Biochemist: What is the target?

Structural biologist: It is an Hpt domain-containing protein from Isoptericola, and the sequence may cover just one domain. The binder is a nanobody.

Biochemist: Here is the target: MSSSADRDDDGLADAVAALATRARRRNRARVEQVVRLLGPAGEAVEDPEARDHARRLCHAVAGSAGTFGDDELAESARDLEGTLDESPAVDEVVAMVGRLRDAVPGDERPDPTILRES

And the starting nanobody: EVQLVESGGGLVEAGGSLRLSCVASGLIDTIIGMAWFRQVPGQEREFVSHIINFNDKTYYADSVKGRFTISRDNAKNAMYLQMNELKPDDTAVYYCAAMVYFSLEYPRPESYEFWGQGTQVTVSS

A model of the two together, with the target as the first chain:
């Protein structure tokens, strides 16, 4: 519980920062799952269960990202979620996944080697 | 990076049972599906079974259907293959494989990016 002391304010700020850090780590993992599920070729678009799972991940990202002020991430996740509801063209999905990946905060995208496997 | 370690192989008489385990470590949150393959020296790796991580749907090669069961334990980051009614033709090195990019071609080794070192299963008589 915080008090009127500056030390207590620092403790509250630290707690909020920790929550945001955990939320962003979860969202990075969710975005990585979306990227891997939809794949470089968008194959999940043709599989209803995989598409629905991707949609649910996007929904979770949008809600969490909005809460912590990651507005570009939230917007890109909402856009992809909506697009997946509409049986989209594969190249449209691939482009939107790229936008989603680029919107992850910290300007550090997931390691390309994780996403680039032979 | 994902590491896969198989265990549970061994020597068993025809009609017997074995349970194989595969424990995943590393960037395991990237795994979309997992599979068992097997290989006899001089032959290509043969698909045995696949499980999809997000809905636990399972797939089997015709040669093992009804005798083998694939399952997962999320808490342990483990996949299992229960092998019943084993036959000499089941003798092979069994490999655990992980798919980190979704593919509709589950039976093909090219769809899996990470592989274990294998565990030998030998079915006698």
């Amino acid at each position: 519980m915080s008090s009127s002391a500056d030390r207590d304010d620092d403790g509250l700020a630290d707690a909020v920062a920790a929550l945001a850090t955990r939320a962003r780590r979860r969202n990075r993992a969710r975005v990585e799952q979306v990227v891997r599920l939809l794949g470089p070729a968008g194959e999940a678009v043709e599989d209803p269960e995989a598409r629905d799972h991707a949609r649910r991940l996007c929904h979770a990202v949008a809600g969490s990202a909005g809460t912590f002020g990651d507005d570009e991430l939230a917007e890109s996740a909402r856009d992809l979620e909506g697009t997946l509801d509409e049986s989209p063209a594969v190249d449209e999905v691939v482009a939107m996944v790229g936008r989603l990946r680029d919107a992850v905060p910290g300007d550090e995208r997931p390691d390309p080697t994780i996403l680039r496997e032979s | 990076e994902v590491q896969l370690v198989e265990s549970g192989g061994g020597l068993v008489e025809a009609g017997g049972s074995l349970r194989l385990s595969c424990v995943a470590s590393g960037l395991i949150d990237t795994i979309i599906g997992m599979a068992w393959f097997r290989q006899v020296p001089g032959q290509e790796r043969e698909f045995v079974s696949h499980i999809i991580n997000f809905n636990d749907k399972t797939y089997y090669a015709d040669s093992v259907k009804g005798r083998f069961t694939i399952s997962r334990d999320n808490a342990k980051n483990a996949m299992y293959l229960q092998m019943n009614e084993l036959k000499p033709d089941d003798t092979a090195v069994y490999y655990c494989a992980a798919m980190v990019y979704f593919s509709l071609e589950y039976p093909r080794p090219e769809s899996y990016e990470f592989w274990g070192q294998g565990t030998q299963v030998t079915v006698s008589s």

Where is the site?

Structural biologist: It is mostly helical, taking in target E32, Q33, V35, R36, L37, E43, A44, E49, A50 and H53, plus loop residues P40 and D47. Numbering is sequential along each chain, with no antibody scheme. All structures and effects here are predictions from a structural model, plausible but unverified by experiment.

Biochemist: Each step modifies the template, meaning the best design so far. What does V100T in CDR3 do?

Structural biologist: Predicted affinity is lower. Binder V100 only grazes target R36, yet with threonine the model cannot place the nanobody reliably. So faint a contact does not explain the loss. The starting design remains the template.

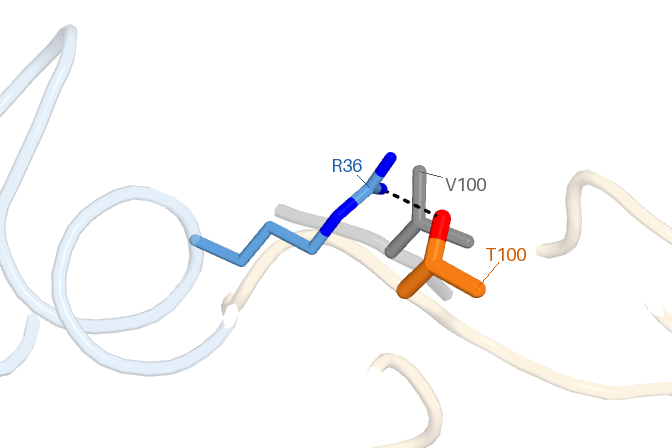
V100T beside target R36, with the old side chain gray, the new one orange and the target blue. These views use one predicted model apiece and draw its polar contacts as dashes; the description keeps to bonds found in a majority of the models.

Biochemist: And F102Y, in the same loop?

Structural biologist: That is expected to enhance affinity, and it becomes the template. Binder F102 makes a backbone-to-backbone hydrogen bond with target R36 and lies against L37, E43, A44, D47 and A50. Tyrosine keeps all this except the E43 contact and adds a hydrogen bond to D47, so its hydroxyl probably suits this acidic edge of a nonpolar patch. Meanwhile, binder V100 gains a backbone hydrogen bond to target R36, and binder L104 loses one to target E43.

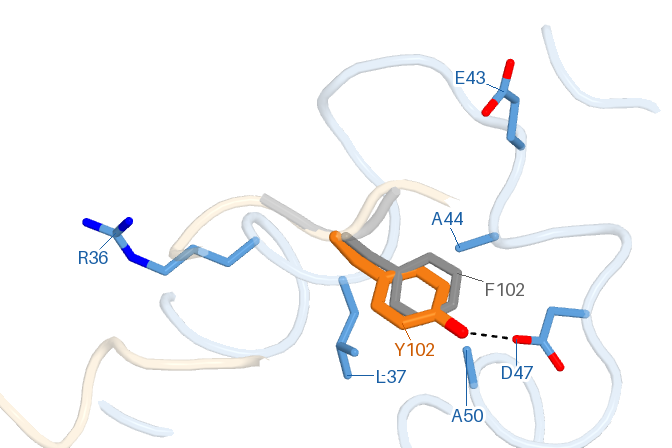
F102Y with target R36, L37, E43, A44, D47 and A50.

Biochemist: What about F54L+Y101L, in CDR2 and CDR3?

Structural biologist: The pair gives a large predicted loss and is dropped. In the template, binder F54 rests against target L37, E49, A50 and H53, while binder Y101 covers target R36 and P40. With two leucines, no dependable binding mode emerges. Leucine may lack the broad face these surfaces need, but neither substitution can be blamed separately.

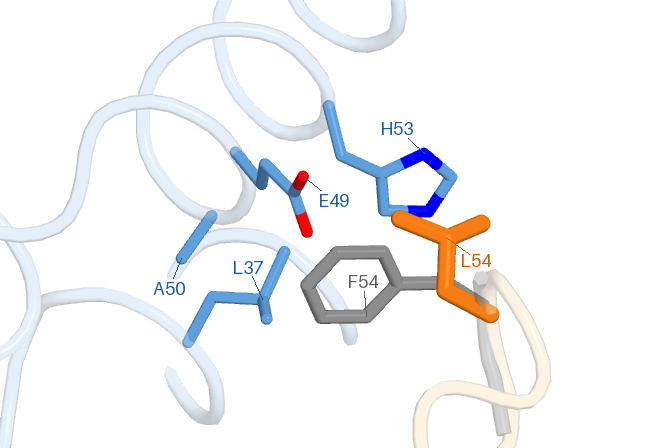
F54L laid onto the earlier pose, with target L37, E49, A50 and H53.

Biochemist: How does S103L in CDR3 fare?

Structural biologist: It is far inferior by the score. Binder S103 just brushes target E43, and leucine finds no lasting partner. A salt bridge from binder K57 to target E49, also present in the starting design, reappears without rescuing it. Perhaps the loop needs a small or polar residue here, though the contacts leave that open. Serine stays.

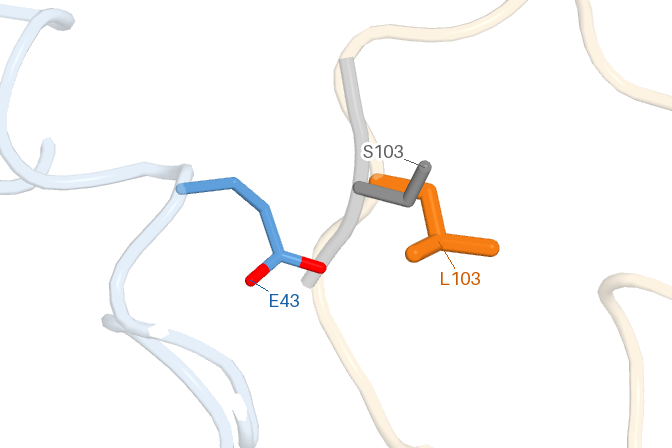
S103L near target E43.

Biochemist: What happens with I32Q+N53H, in CDR1 and CDR2?

Structural biologist: There is a predicted gain, and both enter the template. Binder I32 leans on target R36 and L37. Glutamine keeps the R36 contact, gives up L37 and hydrogen-bonds to target Q33, so an amide may suit these polar neighbours. Binder position 53 has no persistent target contact before or after, but it could act indirectly, so the credit stays with the pair.

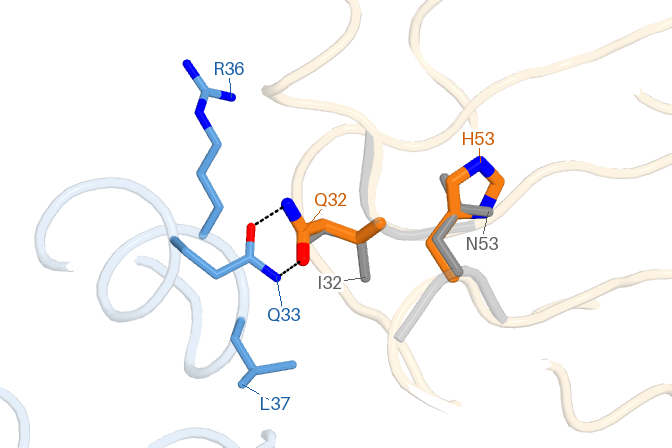
I32Q+N53H with target Q33, R36 and L37, the old binder laid onto the new pose.

Biochemist: And F54N on its own?

Structural biologist: It is predicted to diminish binding sharply, so F54 stays. The binder's ring spans target L37, E49, A50 and H53, whereas asparagine leaves the placement uncertain. A small amide probably cannot replace that nonpolar coverage, and this time the effect belongs to position 54 alone.

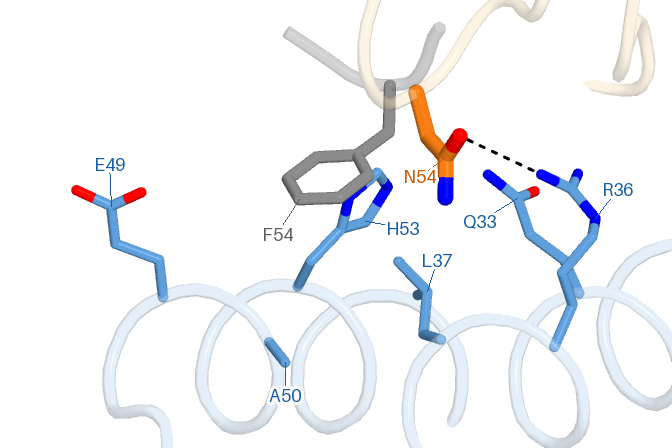
F54N with target Q33, R36, L37, E49, A50 and H53.

Biochemist: What comes of D29Q in CDR1 together with Y102F?

Structural biologist: Predicted affinity is much lower, and neither is kept. Binder D29 has only a glancing contact with target Q33, while binder Y102 hydrogen-bonds to target D47. The variant has no trustworthy docking arrangement. The missing hydroxyl is the likelier cause, but this step cannot separate the two.

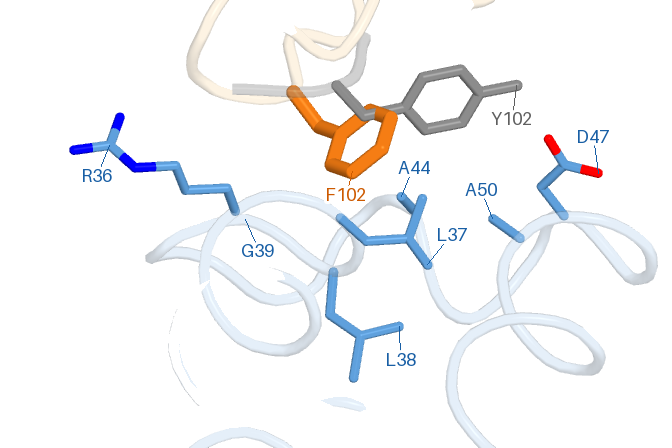
Y102F laid onto the earlier pose, with target R36, L37, L38, G39, A44, D47 and A50.

Biochemist: What about I52V+V100T, in CDR2 and CDR3?

Structural biologist: This combination is predicted to boost binding and becomes the template. Binder position 52 has no regular target contact as isoleucine or valine. Binder T100 keeps valine's backbone hydrogen bond to target R36 and adds another to the same residue, as its hydroxyl allows. Since V100T alone gave a predicted loss in the starting design, context seems to matter. The substitutions adopted since may position it better, or I52V may be responsible.

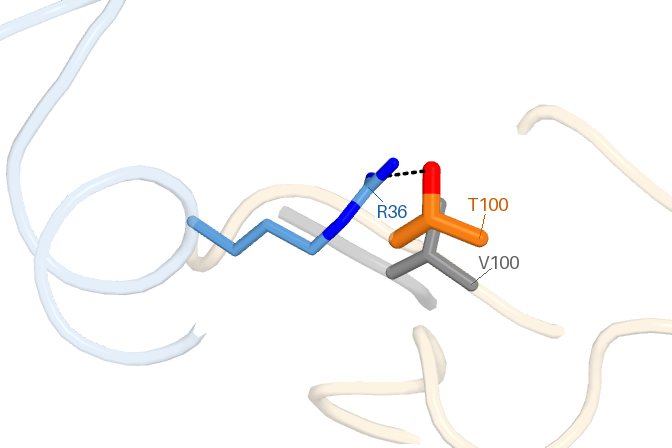
V100T with target R36.

Biochemist: And Y102F by itself?

Structural biologist: It is expected to reduce affinity greatly, so tyrosine stays. Phenylalanine cannot make the side-chain hydrogen bond from binder Y102 to target D47, and the modelled complex becomes unreliable. The starting design does dock with phenylalanine, so I infer that the present template depends more heavily on the hydroxyl.

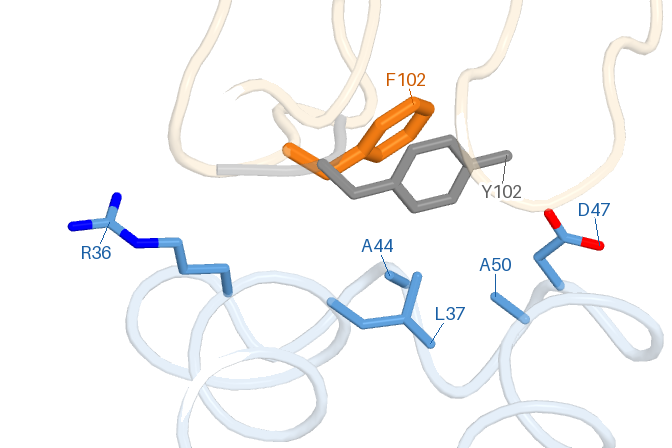
Y102F laid onto the earlier pose, with target R36, L37, A44, D47 and A50.

Biochemist: How does D29I+F54M compare?

Structural biologist: It is far inferior by the score and is set aside. Binder D29 has no stable target contact in this template, while F54 still sits against target L37, E49, A50 and H53. The variant cannot be placed with confidence. Flexible methionine may be a poor stand-in for a rigid ring, although D29I could contribute.

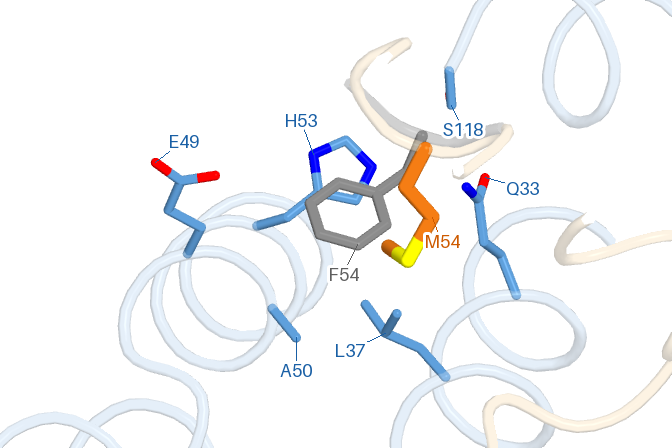
F54M laid onto the earlier pose, with target Q33, L37, E49, A50, H53 and S118.

Biochemist: And D29N+F54V?

Structural biologist: The predicted loss is large, and the template stands. The binding mode is again unresolved. Binder D29 has no consistent contact to lose, whereas valine is probably too short to span the patch from target L37 to H53 as binder F54 does. That fits the other replacements at 54, without clearing D29N.

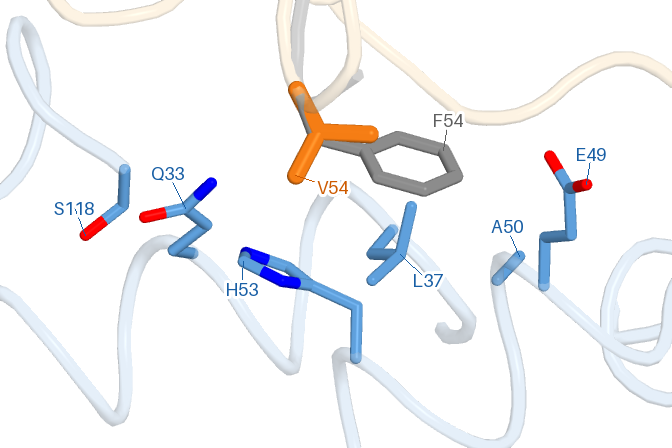
F54V laid onto the earlier pose, with target Q33, L37, E49, A50, H53 and S118.

Biochemist: What does Y101H+Y102D do in CDR3?

Structural biologist: Predicted affinity falls steeply, so both tyrosines stay. Binder Y101 covers target R36 and P40, and binder Y102 meets target R36, L37, A44, D47 and A50. Without them the model settles on no credible arrangement. Histidine offers a smaller ring, and aspartate would bring negative charge near target D47. Either could hurt.

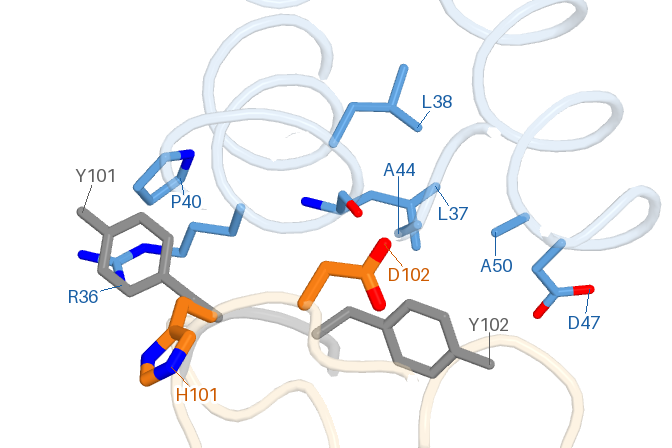
Y101H+Y102D laid onto the earlier pose, with target R36, L37, L38, P40, A44, D47 and A50.

Biochemist: What about D29G+T30F in CDR1?

Structural biologist: Predicted affinity is essentially unchanged, and the template is retained. Binder T30 touches target R36, while phenylalanine also reaches A29, E32, P110 and P112. Binder G29 skims target P112, where aspartate had no lasting contact, and binder N77 gains a hydrogen bond to target R116. The wider footprint brings no net benefit, perhaps because the target's C-terminal stretch is mobile or because glycine's flexibility offsets it.

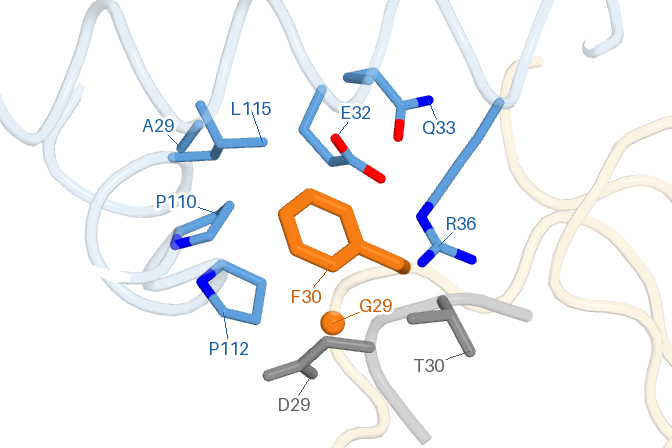
D29G+T30F with target A29, E32, Q33, R36, P110, P112 and L115.

Biochemist: How about Y102S?

Structural biologist: That is predicted to diminish binding severely and is discarded. Binder Y102 lies across target L37, A44 and A50 while bonding to D47, and with serine the docking is uncertain. Serine has a hydroxyl but neither the ring nor the reach. Taken with Y102F, this suggests that the template needs ring and hydroxyl together.

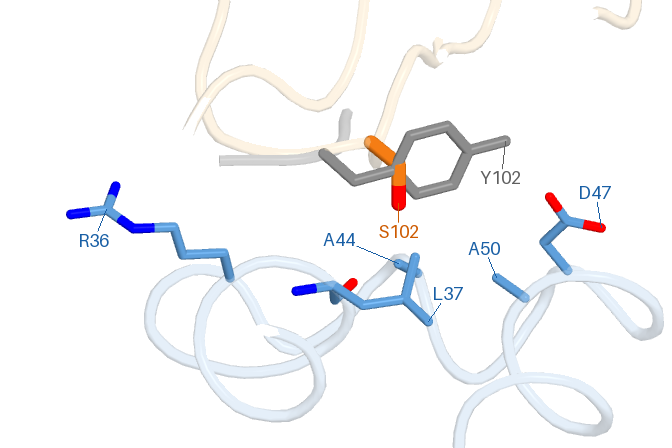
Y102S laid onto the earlier pose, with target R36, L37, A44, D47 and A50.

Biochemist: And Y101H alone?

Structural biologist: It is expected to reduce affinity substantially, so Y101 stays. The binder's tyrosine rests on target R36 and P40, but histidine holds no steady contact and the nanobody docks differently. Aromatic rings often stack well against arginine and proline, and histidine's may be too small or polar for this spot.

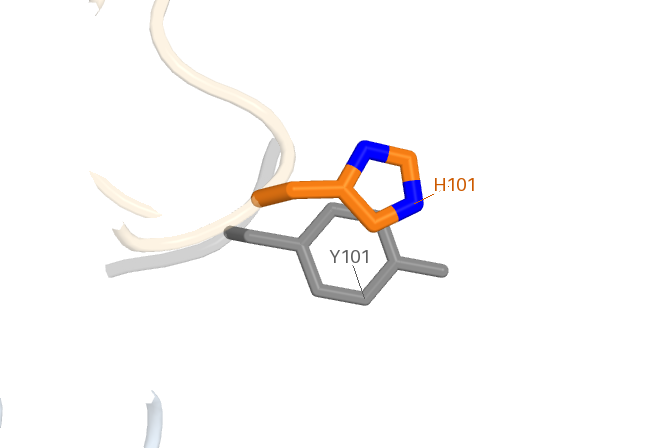
Y101H, with the old binder laid onto the new pose.

Biochemist: What is the effect of D29M?

Structural biologist: It is about level by the score, so the template keeps aspartate. Neither residue engages the target consistently. This tolerance at binder position 29 suggests that the earlier predicted losses involving it come mainly from the accompanying substitutions at 54 or 102.

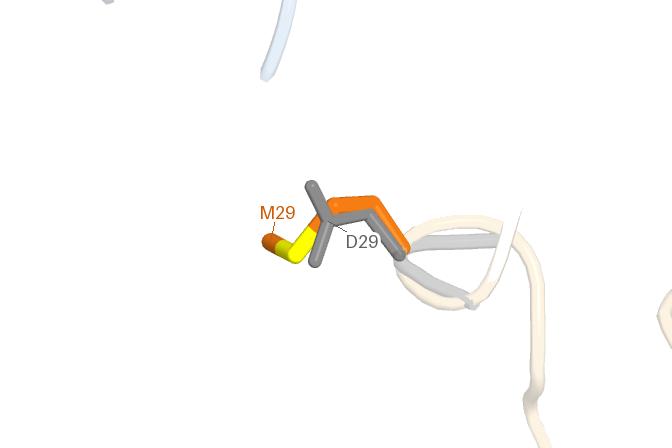
D29M, with the old binder laid onto the new pose.

Biochemist: And Y101E+E105N in CDR3?

Structural biologist: Predicted affinity is far lower, and the pair is not adopted. The nanobody takes a different pose, and binder E101 has no lasting contact in place of tyrosine's with target R36 and P40. Binder E105 sits near the like-charged target E43, whereas N105 touches target L115. Any relief of repulsion is probably outweighed by losing the ring, but E105N is not assessed alone.

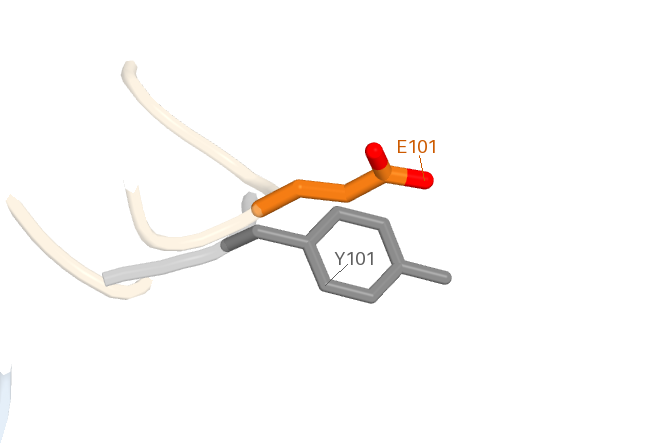
Y101E, with the old binder laid onto the new pose.

Biochemist: Which design is best overall?

Structural biologist: The template from step eight, carrying I32Q+I52V+N53H+V100T+F102Y. Its predicted affinity is much higher than the starting design's, and its interface is modelled with confidence.

Its sequence is: EVQLVESGGGLVEAGGSLRLSCVASGLIDTIQGMAWFRQVPGQEREFVSHIVHFNDKTYYADSVKGRFTISRDNAKNAMYLQMNELKPDDTAVYYCAAMTYYSLEYPRPESYEFWGQGTQVTVSS

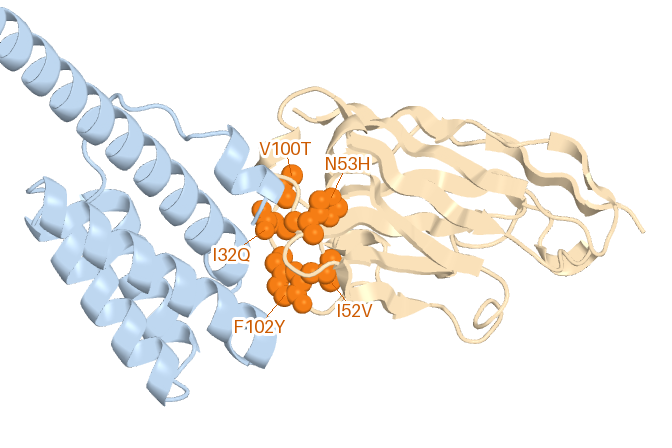
The final complex, with the target pale blue, the binder pale orange and the side chains that differ from the start as orange spheres.

Biochemist: So what does this target want from a binder?

Structural biologist: The predictions favor three aromatic anchors on the binder: F54 over target L37, E49, A50 and H53; Y101 against target R36 and P40; and Y102 across target L37, A44 and A50, with its hydroxyl available to D47.

Target R36 is the hub. It hydrogen-bonds with binder T100 and the Y102 backbone, and also touches binder T30 and Q32. Polar residues at binder 32 and 100 are favored in this setting, though each arrives with a second substitution and the Q32 bond to target Q33 is absent from the final model. Binder N55 adds a hydrogen bond to target E49, and binder L104 rests against target D47.

The predictions argue against smaller or non-aromatic residues at the anchors, removing the hydroxyl at 102 and putting leucine at 103. Binder position 29 looks tolerant, and extending CDR1's contacts toward the target's C-terminus brings no predicted gain by itself in the one pairing examined.